Biochemist: The starting design is a 68-residue minibinder: GKKSFRFKFEVESDITEEEAAQILERFAARLAEYAELYAGNVTEEDLAEMARHLEEFRQNLERILANQ

Its target is secondary thiamine-phosphate synthase enzyme: MKVFSASFTLSSEERTEVSDITKLVRDAVQQFPVSTGIALVNTLHTTCALFVNEFQSALIDDLKALAERLVPERQGYRHDDPRVSDCERGNAHSHLRAALLGRNIAVALNHGELTLGRFQSIIFAEFDGPRRREVSVQVIGE

Modelled complex:
Amino acid sequence: MKVFSASFTLSSEERTEVSDITKLVRDAVQQFPVSTGIALVNTLHTTCALFVNEFQSALIDDLKALAERLVPERQGYRHDDPRVSDCERGNAHSHLRAALLGRNIAVALNHGELTLGRFQSIIFAEFDGPRRREVSVQVIGE
Amino acid sequence: GKKSFRFKFEVESDITEEEAAQILERFAARLAEYAELYAGNVTEEDLAEMARHLEEFRQNLERILANQ
Repeated sequence: MKVFSASFTLSSEERTEVSDITKLVRDAVQQFPVSTGIALVNTLHTTCALFVNEFQSALIDDLKALAERLVPERQGYRHDDPRVSDCERGNAHSHLRAALLGRNIAVALNHGELTLGRFQSIIFAEFDGPRRREVSVQVIGE
Repeated sequence: GKKSFRFKFEVESDITEEEAAQILERFAARLAEYAELYAGNVTEEDLAEMARHLEEFRQNLERILANQ
């Protein structure tokens, strides 16, 4: 059993930004001599999300529209109220959007490759940018 | 982004000298691939940072082998 960890950074230009990070994760995994195992992809930032889906511009537009419909940028959130919260960023919607999508994924490794379907991309969503963010990848296996 | 070429890594289990050499070789190859694929977007400062990163990577592997 071997355990390796890697990390890389991403910079965002917009408050909400959705990126295909499949190549970056694949590059991180391929440095380690593991044929069969698991890659755990994780972000420690509470306003970012990681998930697997098709990375296609129309679908990404639909995702952003859905996020705004379900968790509008301004809705009188208690996290944004200085009377009950010490947060200064006005970003309750960013936290809630990230919570709904999740912040980590696990992808199987077979023959040294990530096991992803033909239309599956590893997607990173920033909801509180522009920011620099760190993504970690832990590889466990043989 | 362009700054995504910088990777930190840790080894949480023992490795052999041969495994360390493979890891280093693969990392160097990936940096070379990045430099070639993004040549129009890679500055002299980026290349210098890649070189520093490769040397840091090599030194980390040496420390890992020495401490096992």

How do they fit together?

Structural biologist: The binder's first strand pairs with the target's strand along Val3, Ser5 and Ser7, while its first helix lies against target Asp27, Gln31 and Pro33. All structures and binding verdicts here are computed predictions, not measurements. Each round mutates the reference, the best design so far, and is compared with it.

Biochemist: What does Glu19→Lys do in the binder's first helix?

Structural biologist: It is predicted to weaken binding. Glu19 forms a salt bridge with target Lys2, so lysine probably replaces attraction with repulsion, though the variant cannot be placed reliably.

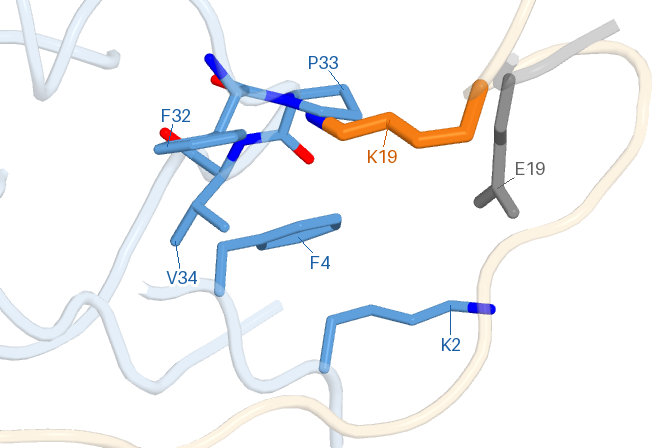
Glu19→Lys overlaid on the earlier pose, with the old side chain gray, the new one orange, and target residues including Lys2 and Pro33 blue. Here and below, any dashes link polar atoms that lie close in one sampled model; the text goes by what most predictions agree on, which may be fewer bonds.

Biochemist: And Lys3→Trp with Lys8→Glu?

Structural biologist: The pair is predicted to be harmless, without displacing the reference. Neither residue at loop position 3 holds a steady contact. Strand position 8 keeps its backbone hydrogen bonding to target Ser7, which either side chain allows.

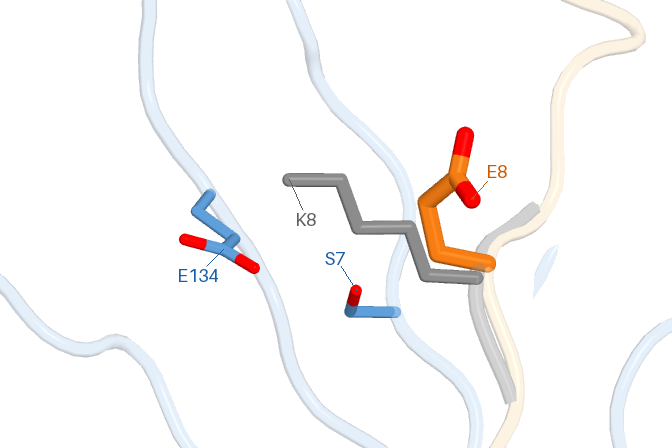
Lys8→Glu beside target Ser7 and Glu134.

Biochemist: What about Phe27→Ser in the helix?

Structural biologist: Predicted binding hardly changes, so Phe27 stays. Its ring rests against target Gln31, whereas serine hydrogen-bonds to that residue, perhaps an even trade.

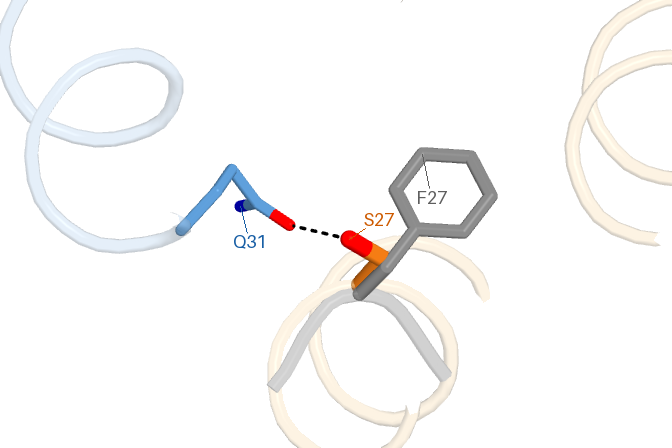
Phe27→Ser beside target Gln31.

Biochemist: How does Phe7→His fare on the strand?

Structural biologist: The calculation disfavors it. Phe7 nestles against target Phe8 and Ala28, a nonpolar patch that probably suits polar histidine less well. No dependable pose emerges for the variant.

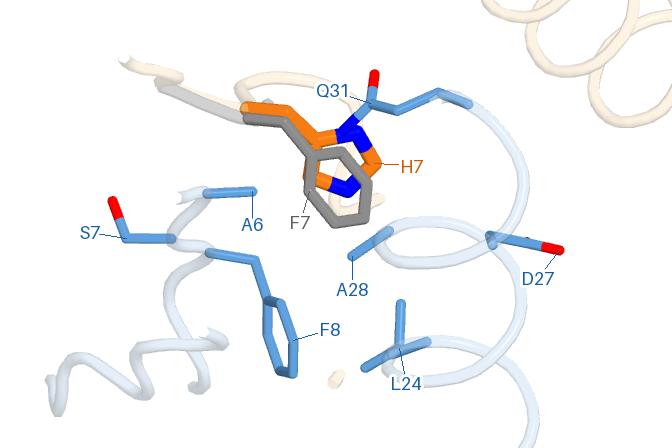
Phe7→His among target Phe8, Leu24 and Ala28.

Biochemist: And Ile23→Ser in the helix?

Structural biologist: That is expected to reduce affinity. Ile23 covers target Phe4 and Pro33. Serine is presumably too small and polar to do so, although its placement is uncertain.

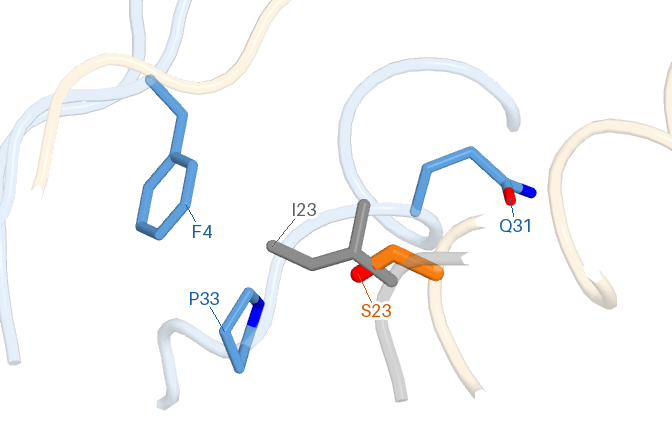
Ile23→Ser near target Phe4, Gln31 and Pro33.

Biochemist: What happens with Phe9→Asn and Arg30→Leu together?

Structural biologist: They are predicted to impair binding, and leave no trustworthy pose. In the reference, strand residue Phe9 meets target Ala6 and Phe32, while helix residue Arg30 lies against target Asp27 and Gln31. Lost hydrophobic packing at position 9 is a plausible cause, but this round cannot separate the mutations.

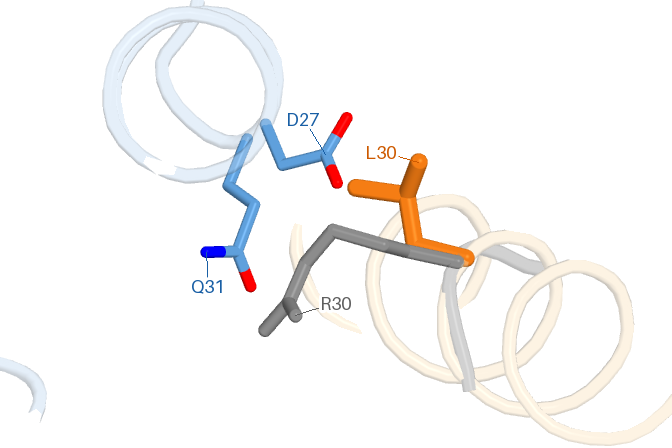
Arg30→Leu overlaid on the earlier pose, near target Asp27 and Gln31.

Biochemist: And Phe9→Pro with Glu33→Trp?

Structural biologist: The combination is predicted to be harmful. Helix residue Glu33 only grazes target Lys23, whereas proline removes Phe9's ring and could distort the pairing strand. Without a reliable pose, that remains an inference, and tryptophan may contribute.

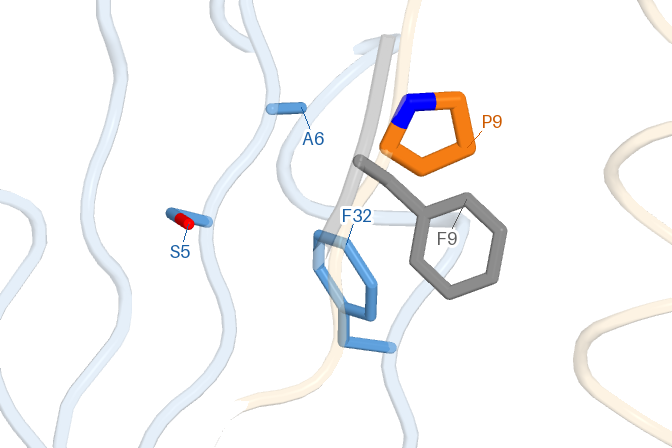
Phe9→Pro near target Ser5, Ala6 and Phe32.

Biochemist: What does Arg30→Lys do?

Structural biologist: It is predicted to be neutral, so the starting design remains the reference. Lysine forms a salt bridge with target Asp27 but sits near positively charged target Lys23 and gives up packing against Gln31. These effects may cancel.

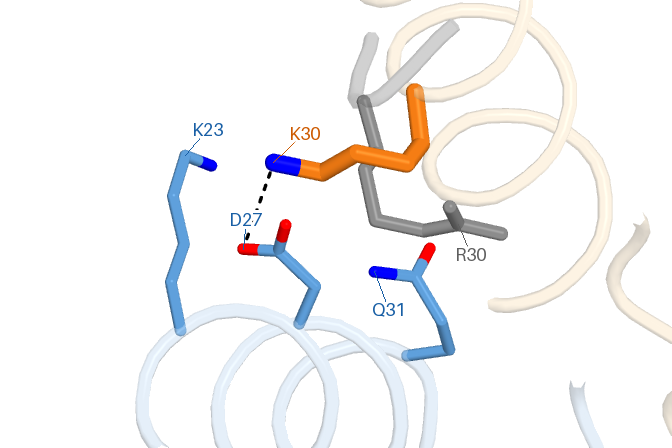
Arg30→Lys among target Lys23, Asp27 and Gln31.

Biochemist: How about Ser13→Asp, in the loop after the strand?

Structural biologist: It is disfavored by the calculation. Ser13 touches target Lys2 and hydrogen-bonds to the backbone of target Val3. Aspartate's side chain cannot donate a hydrogen bond, which may matter, but the variant's geometry is unresolved.

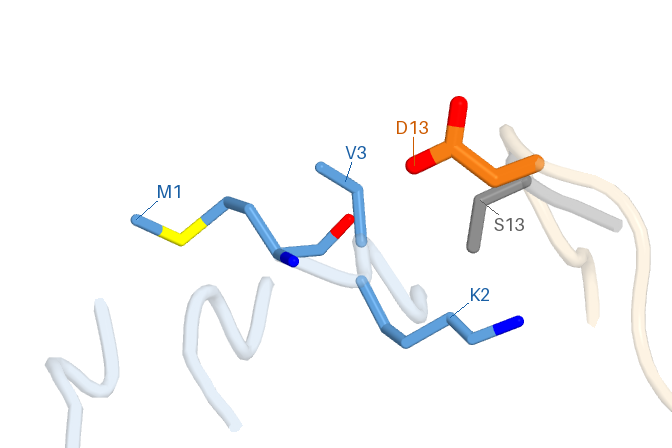
Ser13→Asp beside target Met1, Lys2 and Val3.

Biochemist: And next door, Glu12→His?

Structural biologist: This is predicted to strengthen binding and becomes the reference. Histidine keeps glutamate's backbone pairing and packing with target Val3, adds packing against Phe4 and Ser5, and hydrogen-bonds to Ser5. A flat ring with polar nitrogens seems well matched to this strand edge.

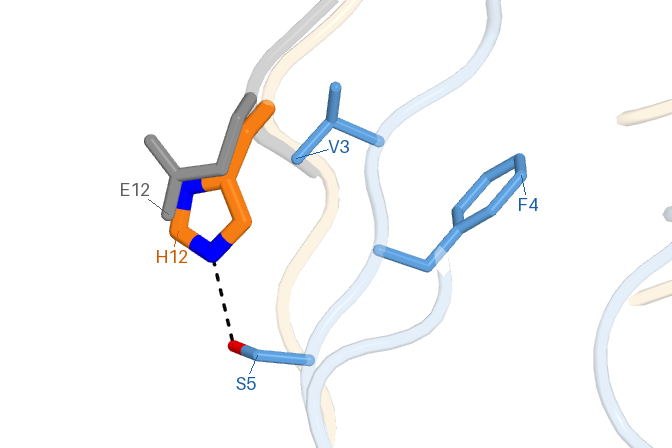
Glu12→His beside target Val3, Phe4 and Ser5.

Biochemist: What about Arg6→Ile and Phe9→Leu, both on the strand?

Structural biologist: Together they are expected to enhance affinity greatly, and both carry forward. Arg6 pairs with target Thr9 but lies near the like charge of target Arg132; Ile6 is modelled against target Asp27 and Ala28 instead. Leu9 keeps phenylalanine's contacts with target Ala6, Gln31 and Phe32. Less repulsion with preserved hydrophobic packing could explain the gain, though neither mutation is tested alone.

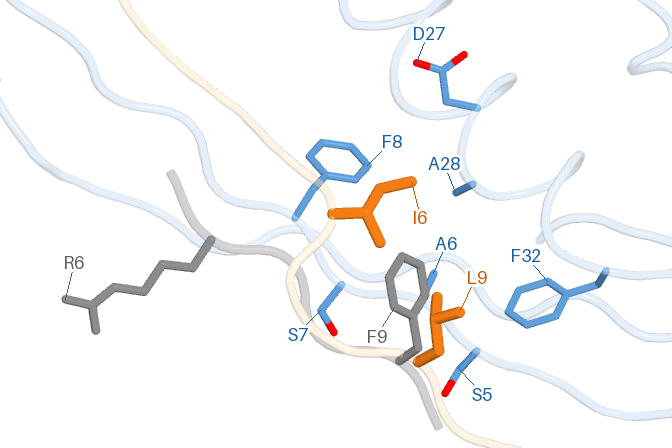
Arg6→Ile and Phe9→Leu, with the old binder overlaid on the new pose, near target Ala6, Asp27, Ala28 and Phe32.

Biochemist: How does Arg30→Leu fare by itself?

Structural biologist: It is predicted to be helpful and joins the reference. Leucine keeps the packing against target Gln31, giving up a salt bridge to Asp27 but escaping the like charge of Lys23. Binder Ile6 also pairs with target Thr9. The result points toward Phe9→Asn as the earlier pair's problem, although the background differs.

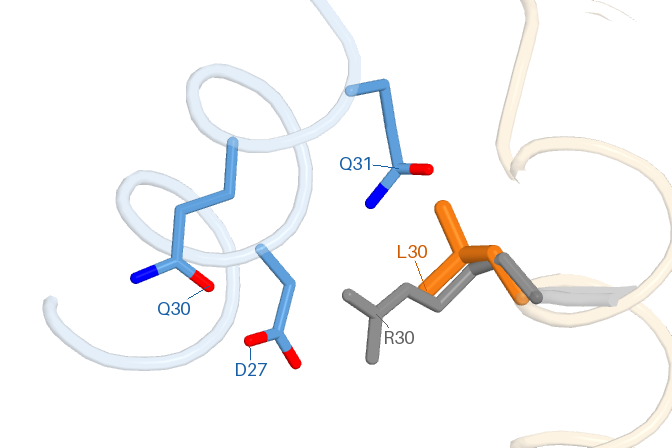
Arg30→Leu near target Asp27, Gln30 and Gln31.

Biochemist: And Phe5→Val with Ile23→Met?

Structural biologist: The calculation favors them, and both are kept. In the binder's opening loop, Phe5 touches target Leu10 and Leu24, whereas valine touches Phe8 and Leu24. Ile23 reaches only target Pro33 in the reference, while methionine spans Phe4, Phe32 and Pro33. Its longer, flexible chain may fill that patch better, but the credit belongs to the pair.

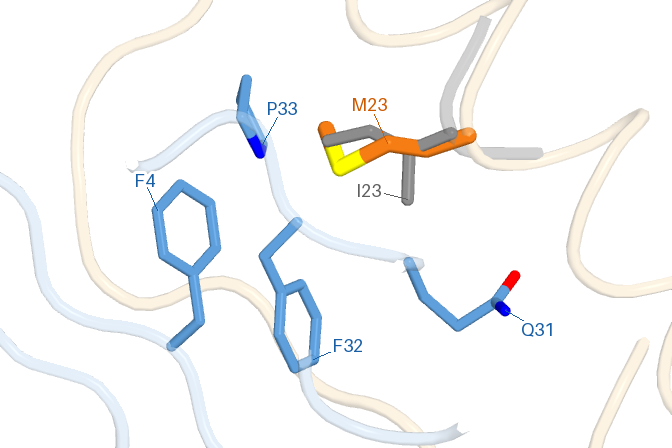
Ile23→Met among target Phe4, Phe32 and Pro33.

Biochemist: What follows from Ile6→Arg with Ile15→Leu?

Structural biologist: They are predicted to weaken binding, so the reference stands. Arginine retains backbone pairing with target Thr9 but brings positive charge back beside target Arg132. Either residue at loop position 15 merely brushes target Phe4, making repulsion the likelier, unproven, cause.

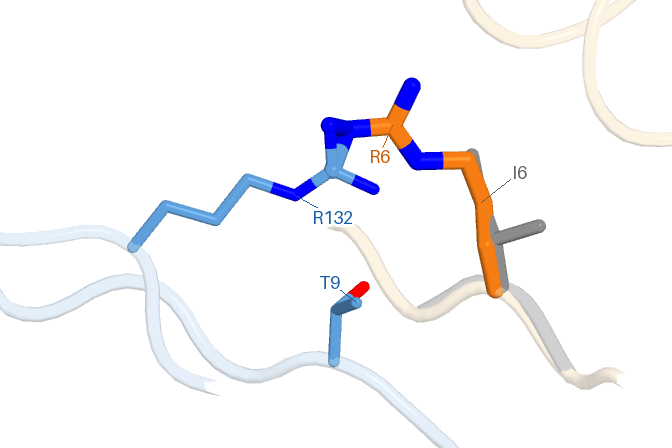
Ile6→Arg beside target Thr9 and Arg132.

Biochemist: And binder Lys2→Arg with Glu33→Gln?

Structural biologist: Affinity is expected to stay about level, and neither is adopted. Loop position 2 skims target Glu13 either way. Glutamine loses both the salt bridge to target Lys23 and the repulsion from target Asp27, possibly balancing out.

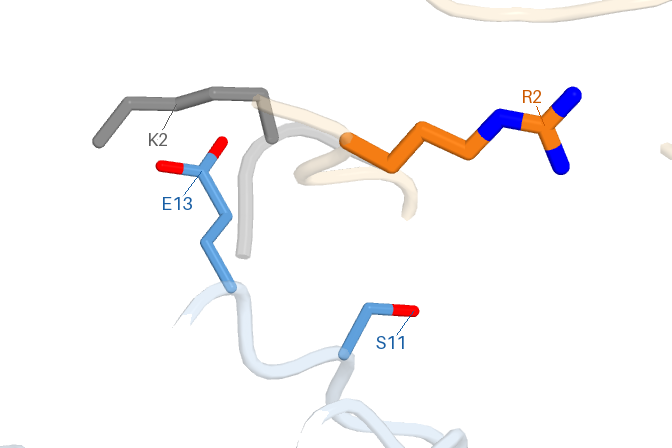
Lys2→Arg near target Ser11 and Glu13.

Biochemist: What about Val5→Gln with Tyr34→Met?

Structural biologist: That pair is predicted to impair binding and is set aside. Glutamine still touches target Leu24 but loses Phe8. On the binder's helix, Tyr34 hydrogen-bonds to target Lys23 and Asp27 and leans on Leu24 and Asp27; methionine, lacking the ring and hydroxyl, scarcely reaches Asp27. Either loss could matter.

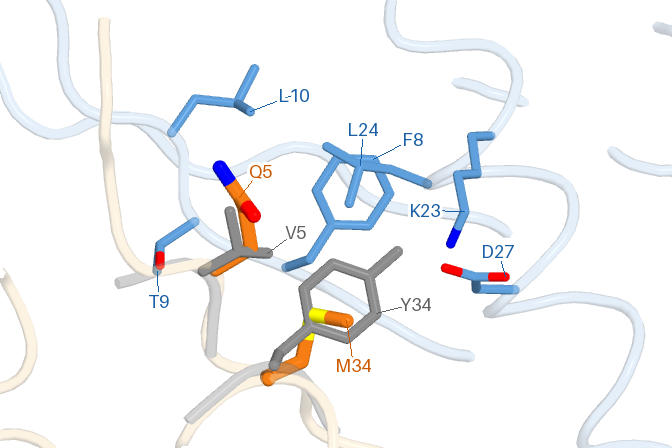
Val5→Gln and Tyr34→Met near target Phe8, Lys23, Leu24 and Asp27.

Biochemist: Which design ranks highest overall?

Structural biologist: The one carrying Phe5→Val, Arg6→Ile, Phe9→Leu, Glu12→His, Ile23→Met and Arg30→Leu. Its interface is confidently modelled, and it is predicted to bind far better than the start: GKKSVIFKLEVHSDITEEEAAQMLERFAALLAEYAELYAGNVTEEDLAEMARHLEEFRQNLERILANQ

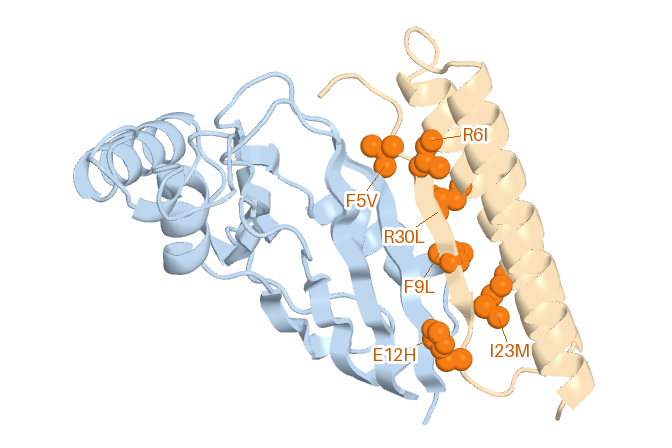
The final complex, with the target pale blue, the binder pale orange and side chains that differ from the start as orange spheres.

Biochemist: So what does this target want from a binder?

Structural biologist: The predictions favor backbone pairing from binder positions 6, 8, 10 and 12 to target Thr9, Ser7, Ser5 and Val3, with histidine at 12 adding side-chain contacts. Alongside, they favor hydrophobic binder residues: Phe7 against target Phe8, Leu9 against Phe32, Met23 over Phe4 and Pro33, and Leu30 against Gln31. Around that core, they support an acid at binder position 19, serine at 13 and, on evidence from paired mutations only, valine at 5, isoleucine at 6 and tyrosine at 34.

Binder positions 2, 3, 8 and 27 appear tolerant of the substitutions tried. The calculations argue against polar replacements at 7 and 23, aspartate at 13, and positive charge facing target Lys2. Less certainly, they also disfavor asparagine or proline at 9 and positive charge beside target Arg132.